Client: What surface of the target does the binder cover?

Consultant: A patch of loops, with adjoining helix and strand residues, on a putative ring-cleavage extradiol dioxygenase from Flavobacteriales. All structures and binding outcomes here are computed predictions, not measurements.

Client: The target sequence is: MKTTKTFLLFITILFFMNTKAAAQEFELTFDHNAILVKDLTESSNFYLNIIGLKEIENKTEKSHIRWFSLGGNSSLHVIEDKNHKVPDVKGLHFALHTKNLDAFIEHLKENNIYFENWPGEANTTNTRPDGVRQVYLKDPNGYWIEVNEN

The starting 82-residue minibinder is: DLKEEYPNMSPYQRGVLAIVEKLKEKVRRYEESGEASPAALRKAQNQLEYQKRIFARQIRDAAEDNPDIDKDDVEELVAALD

In silico complex, binder last:
């Protein structure tokens, strides 16, 4: 009797713990970033040719929206809003990874695209305290983009 | 020298302006010497127009947020890019 009640209580506790763990297994991951841009063609050309993203199917079918792959299942959604004003706030940015930052920098130079480091020194990098090299640039709207080598 | 006329430009604005000036000289050399293919000249011209547009956009946006910046001075600077 006492051993049976103790065993049933233990099974009940394990069941609630397993049920809670299963309810928390929804696993949120990054899906997409969306940006408002002043000129859809201009911004799309930048993300295609300077950043080197690939265009993917825009499932909304709206002509003022274009979608670009960010790798894996993630994407950048570019949405035209001609009146949108982009605040110049360097702390608000998204970041991209590359295996070869020097090649990306040479690509920027070849395309006459300005870049700087975090402190704002032109045409150079900085290294984060964790050893990651990085550069910062703006898209044609003024959104800050960080590019890391990690 | 536009950099000297607008000493309060951000580092970014000064960087883009320097690129505009470099591209203007490149286009001028291509037009005068004939040393570039038609495709190379068009590419330089398109890059120049892109950078002028980016510079103008950013400096106009900065002026909208700062009442100490005279918008007429901004438009004179933008016109001087041509």
């Amino acid at each position: 009797m006492k051993t049976t009640k103790t065993f049933l209580l233990f099974i009940t506790i394990l069941f609630f713990m397993n049920t809670k763990a299963a309810a928390q297994e929804f696993e949120l991951t990054f899906d997409h970033n969306a940006i408002l841009v002043k000129d859809l063609t201009e911004s799309s050309n930048f993300y295609l040719n300077i950043i080197g993203l690939k265009e993917i199917e825009n499932k909304t079918e709206k002509s003022h929206i274009r979608w670009f792959s960010l790798g894996g299942n993630s994407s950048l959604h570019v949405i035209e809003d001609k009146n949108h004003k982009v605040p110049d706030v360097k702390g608000l940015h998204f970041a991209l990874h590359t295996k070869n930052l020097d090649a990306f920098i040479e690509h920027l130079k070849e395309n006459n695209i300005y870049f700087e480091n975090w402190p704002g020194e032109a045409n150079t990098t900085n290294t984060r305290p964790d050893g990651v090299r990085q550069v910062y640039l703006k898209d044609p709207n003024g959104y800050w983009i960080e590019v890391n080598e990690n | 020298d536009l950099k000297e006329e607008y000493p309060n430009m951000s580092p970014y604005q000064r960087g883009v302006l320097a690129i505009v000036e470099k591209l203007k000289e490149k286009v001028r050399r291509y037009e005068e010497s004939g040393e570039a293919s038609p495709a190379a000249l068009r590419k330089a011209q398109n890059q120049l127009e892109y950078q002028k547009r980016i510079f103008a956009r950013q400096i106009r946006d900065a002026a909208e947020d700062n009442p100490d910046i005279d918008k007429d001075d901004v438009e004179e600077l933008v016109a001087a890019l041509d």

Sort Q to L at position 13 with E to R at position 21: stronger binder, weaker binder, or no change?

Consultant: Stronger binder, as predicted. Both sit in the binder's first helix, and neither keeps a target contact before or after, so contacts don't explain the gain. Both replacements carry forward, and each mutant is built on and compared with the best design so far.

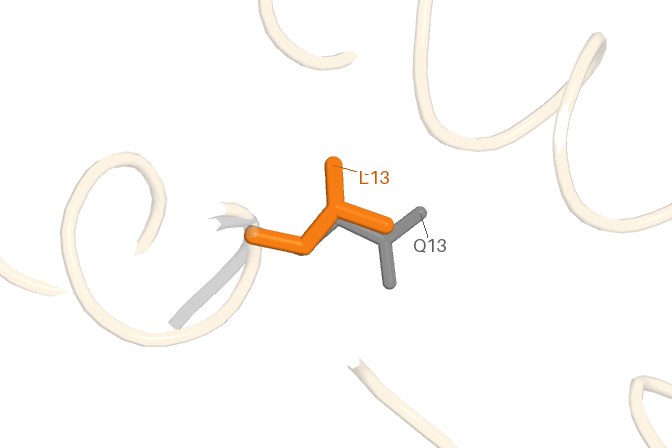
Q to L at position 13, old side chain gray and new orange; target residues, blue elsewhere, are too distant to appear. The close-ups each come from a single predicted structure, whose polar contacts are dashed; the text follows the consensus of the predictions, so the two can differ.

Client: Does I to V at position 19 with R to E at position 57 strengthen the binder's hold?

Consultant: No, predicted binding gets weaker. The smaller valine keeps target N112 but loses Y114. In the second helix, glutamate pairs with target K38 but gives up arginine's salt bridge to target E42 and hydrogen bond to the P140 backbone.

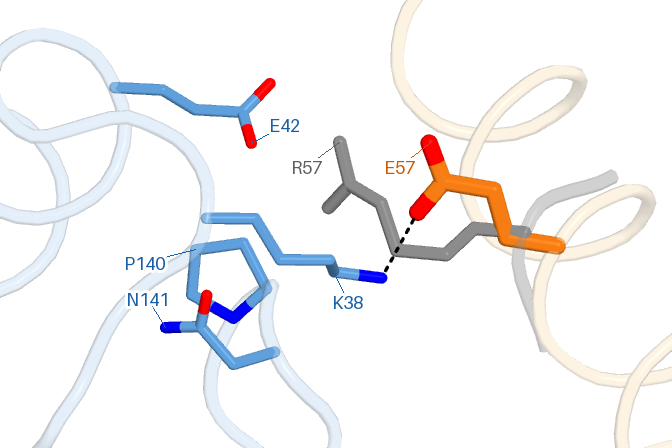
R to E at position 57, with target K38, E42, P140 and N141.

Client: Evaluate P to F at position 11 with G to L at position 15: better, worse, or equivalent?

Consultant: A far worse binder, by prediction. Both original residues graze target Y114 from the first helix. Bulky side chains may not fit there, but the mutant has no reliable placement to confirm that.

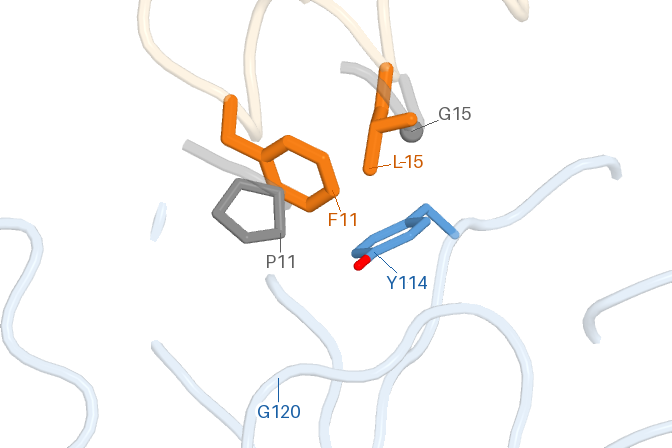
P to F at position 11 and G to L at position 15, with target Y114 and G120.

Client: Is Y to W at position 12 with L to A at position 23 likely to make the binder stickier?

Consultant: No, it is predicted to be far less sticky, with no dependable bound arrangement. Binder Y12 normally lies against target Y114, K138 and W144, and binder L23 against target N112. Enlarging one or trimming the other could unseat the first helix.

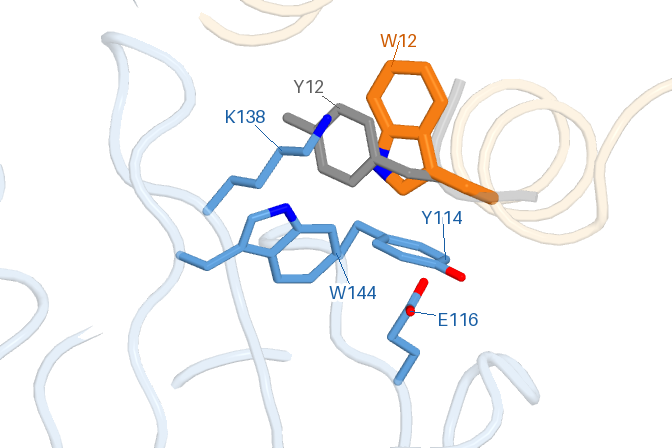
Y to W at position 12, with target Y114, E116, K138 and W144.

Client: What is your best estimate for Y to K at position 12 with E to Q at position 64?

Consultant: It greatly weakens binding, by this estimate, and leaves the binder's placement uncertain. Lysine removes the ring that meets target Y114 and W144, while glutamine removes a charge that pairs with target K85. Either loss could matter.

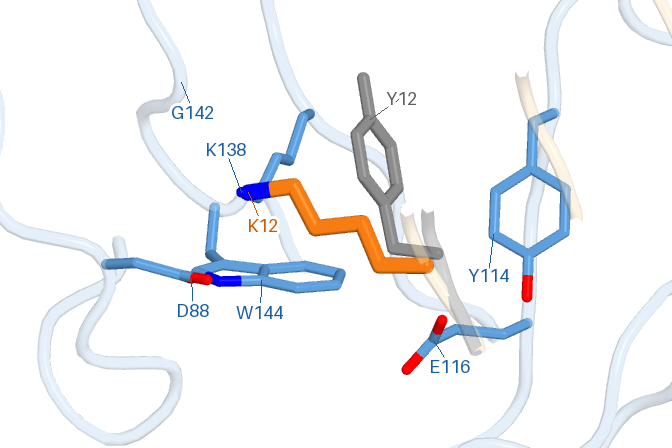
Y to K at position 12, overlaid on the earlier design's pose, with target Y114, K138 and W144.

Client: Which bin takes Y to W at position 12 with I to Q at position 19: stronger, weaker, or no change?

Consultant: Weaker, in the prediction. Tryptophan keeps tyrosine's partners and adds target E116 and L137, while polar glutamine keeps target Y114 but loses N112. Since tryptophan can be accommodated here, the alanine at binder position 23 becomes the likelier cause of the earlier collapse.

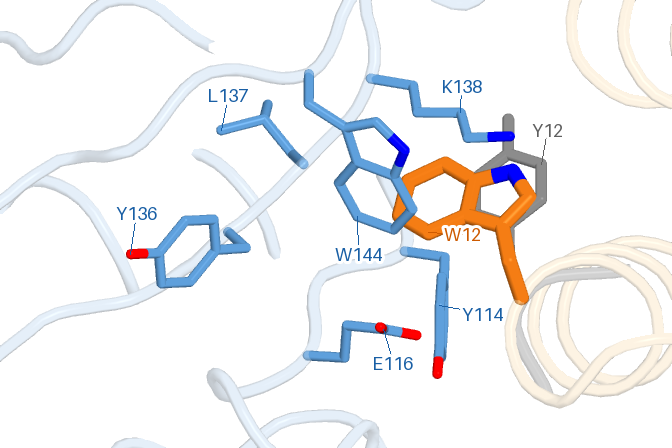
Y to W at position 12, with target Y114, E116, L137, K138 and W144.

Client: Does K to L at position 43 with D to A at position 61 tighten the hold?

Consultant: No, predicted binding stays roughly where it was, and neither replacement is kept. Position 43 loses a glancing contact with target E110. The salt bridges from binder D61 and D65 to target K38 and K85 disappear, while binder Q58 gains a hydrogen bond to the target's N141 backbone. Those bridges may be dispensable, or the new bond may compensate.

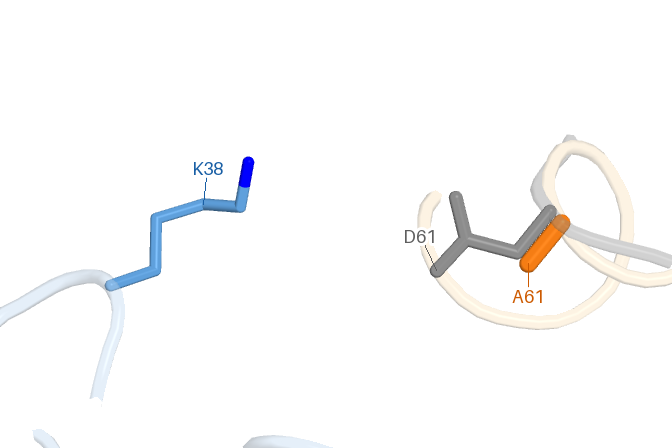
D to A at position 61, with target K38.

Client: Is P to A at position 11 with Y to E at position 50 better, worse, or equivalent?

Consultant: Far worse, as modelled, with no trustworthy bound position. Binder Y50 rests on target P140, and a charged glutamate is probably a poor substitute for a ring against proline. Binder P11 only brushes target Y114 and G120, but its replacement may contribute.

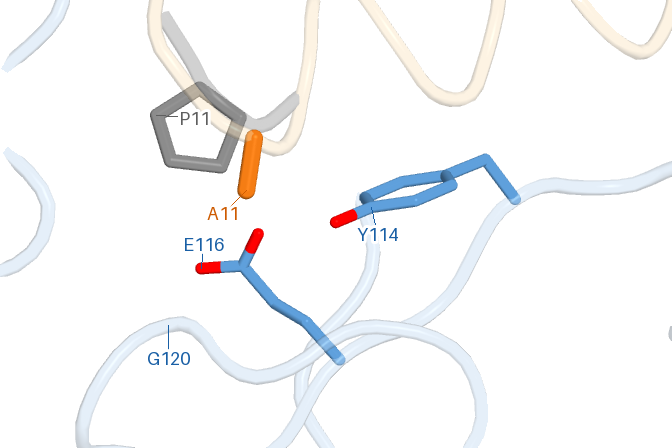
P to A at position 11, with target Y114, E116 and G120.

Client: Would Y to F at position 50 with R to Y at position 57 make it stickier?

Consultant: No, expect it to be much less sticky. Phenylalanine keeps target P140 and also touches E42. Tyrosine 57 lies against target K38 and bonds to the N141 backbone, but arginine's links to target E42 and P140 vanish. That loss plausibly outweighs a new salt bridge from binder D61 to target K85.

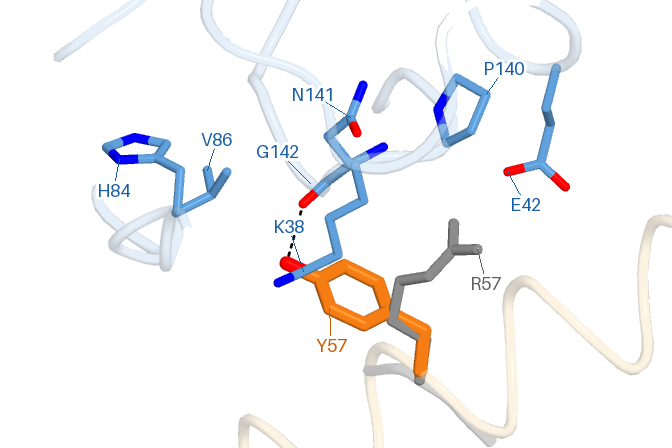
R to Y at position 57, with target K38, E42, P140 and N141.

Client: Would you estimate that Q to E at position 47 with R to E at position 53 strengthens, weakens or preserves binding?

Consultant: Weakens it sharply, by this prediction. Position 47 still hydrogen-bonds to target N112 but loses the E110 backbone, probably because glutamate cannot donate a hydrogen bond. At position 53, a salt bridge with target E42 gives way to a faint contact between like charges.

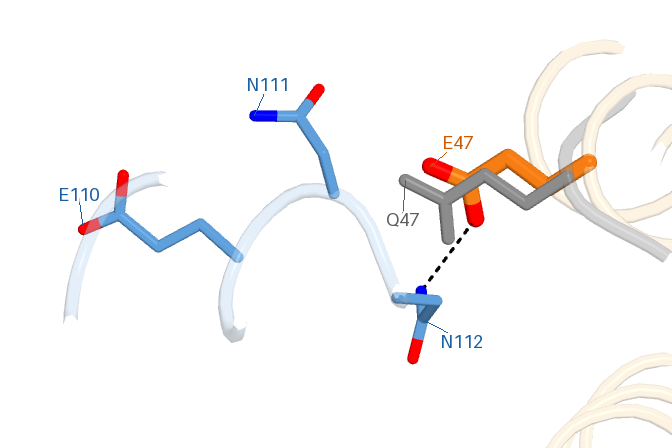
Q to E at position 47, with target E110, N111 and N112.

Client: Sort L to I at position 23 with Y to H at position 50: stronger, weaker, or no change?

Consultant: Much weaker, as computed, and no convincing complex emerges. Isoleucine branches closer to the backbone, which may spoil the fit against target N112. Histidine offers target P140 a smaller, more polar ring. Their effects can't be separated.

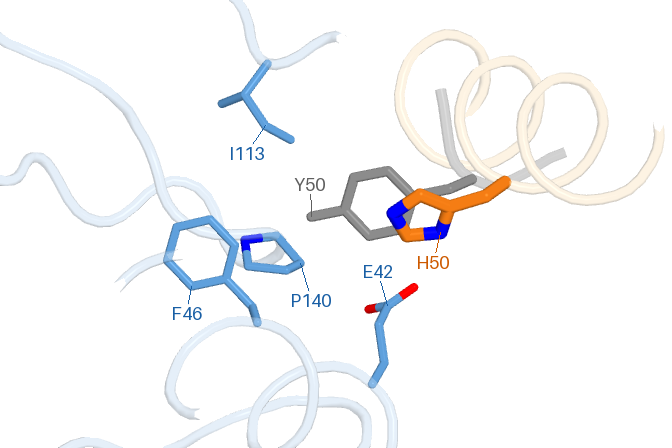
Y to H at position 50, with target E42, F46, I113 and P140.

Client: Does Q to N at position 51 with D to E at position 61 strengthen the hold?

Consultant: Yes, it strengthens predicted binding. The shorter asparagine keeps the hydrogen bond to the target's N112 backbone, and the longer glutamate keeps the bridge to target K38. Binder Y50 now also reaches target I113, suggesting that the second helix seats better. Both replacements join the best design so far.

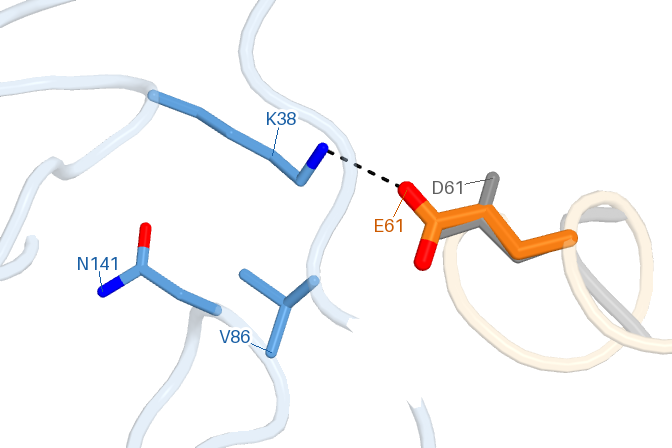
D to E at position 61, with target K38, V86 and N141.

Client: How do you evaluate I to T at position 19 with E to W at position 61?

Consultant: A worse binder, by prediction. Threonine, like valine, keeps target N112 but falls short of Y114. Tryptophan trades the salt bridge with target K38 for packing against K85 and V86.

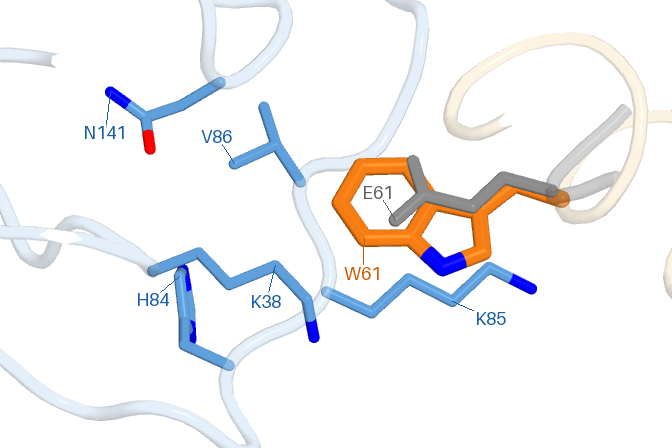
E to W at position 61, with target K38, K85 and V86.

Client: Is I to L at position 19 with R to L at position 53 likely to be stickier?

Consultant: No, far less sticky in the prediction. Leucine 19 retains target N112 and Y114, but uncharged leucine 53 cannot pair with target E42. Binder K22, Y50 and Q58 also lose contacts with target N112, P140 and K138, respectively, so the disturbance appears to spread.

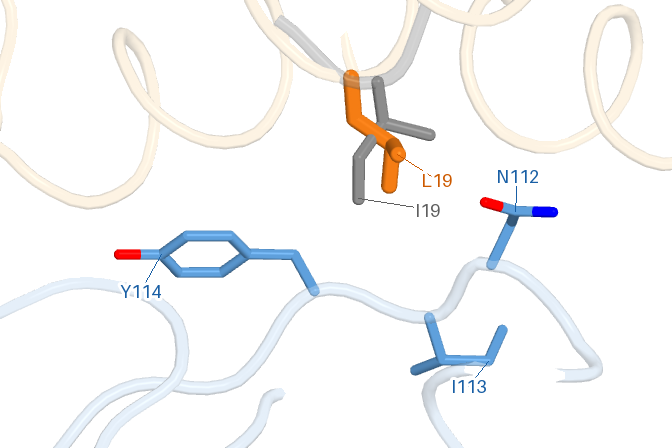
I to L at position 19, with target N112, I113 and Y114.

Client: Could you estimate the effect of Y to Q at position 12 with Q to S at position 58?

Consultant: It weakens modelled binding. Glutamine 12 still meets target Y114 and K138 but misses W144. Serine 58 loses the hydrogen bond to target K138, presumably because it is too short.

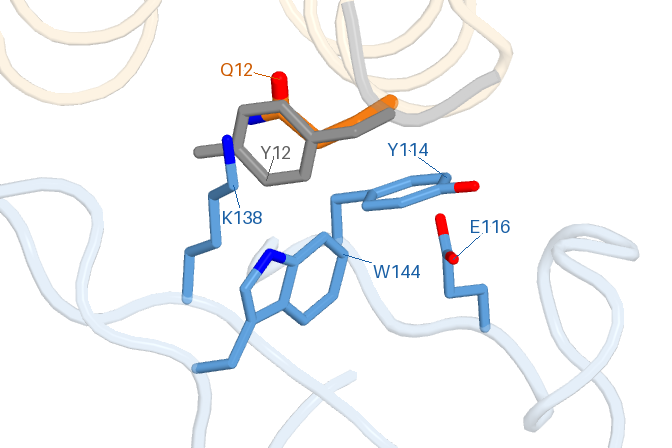
Y to Q at position 12, with target Y114, E116, K138 and W144.

Client: Where does I to V at position 54 with E to D at position 61 fall: stronger, weaker, or no change?

Consultant: No real change is predicted, so the best design so far stands. Valine still covers target P140, while aspartate leaves target K38 and rests against K85. This again suggests that the bridge from position 61 contributes little.

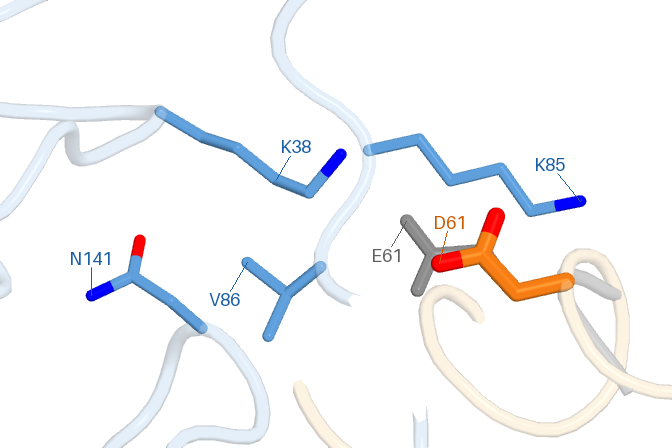
E to D at position 61, with target K38, K85, V86 and N141.

Client: Does V to E at position 16 with L to V at position 23 strengthen the grip?

Consultant: No, predicted binding gets far weaker. The two positions still touch target Y114 and N112, respectively, and binder Y12 gains contacts with target E116 and the K138 backbone. However, binder Q47 loses target N111, and binder Y50 loses target I113 and P140. A partly buried charge or a shorter side chain may shift the binder.

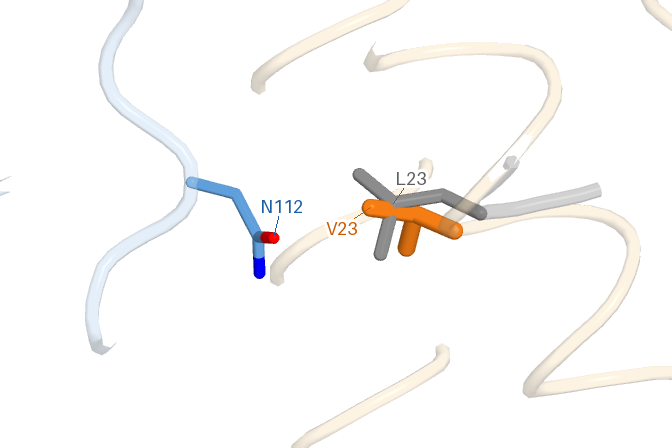
L to V at position 23, with target N112.

Client: Which design is best overall?

Consultant: The one carrying Q to L at position 13, E to R at position 21, Q to N at position 51 and D to E at position 61. It is predicted to bind far better than the start, with a confidently modelled interface.

Its sequence is: DLKEEYPNMSPYLRGVLAIVRKLKEKVRRYEESGEASPAALRKAQNQLEYNKRIFARQIREAAEDNPDIDKDDVEELVAALD

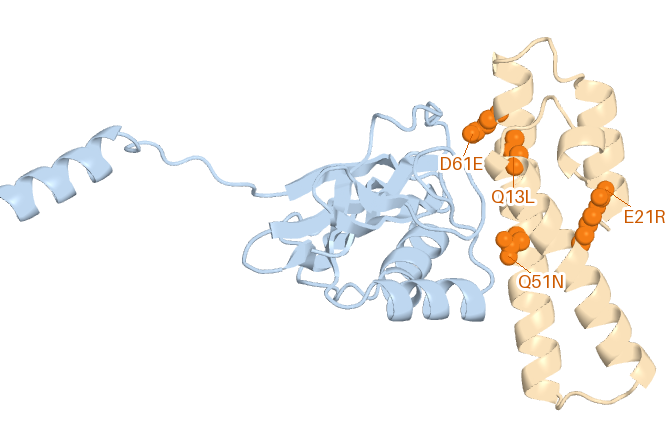
The final complex, target pale blue and binder pale orange, with side chains that differ from the start as orange spheres.

Client: What does this target want from a binder?

Consultant: On the first helix, the predictions favor tyrosine at position 12 against target Y114, K138 and W144, and nonpolar V16, I19 and L23 over target Y114 and N112.

On the second, they favor amides at positions 47 and 51 for the target backbone at E110 and N112, tyrosine at 50 and isoleucine or valine at 54 over target P140, arginines at 53 and 57 for target E42, and glutamine at 58 for target K138. Position 61 looks more tolerant.

They disfavor bulk at positions 11 and 15, shrinking or adding polarity to the first helix's packing residues, and removing either arginine facing target E42. Because the replacements come in pairs, each single-position preference remains an inference.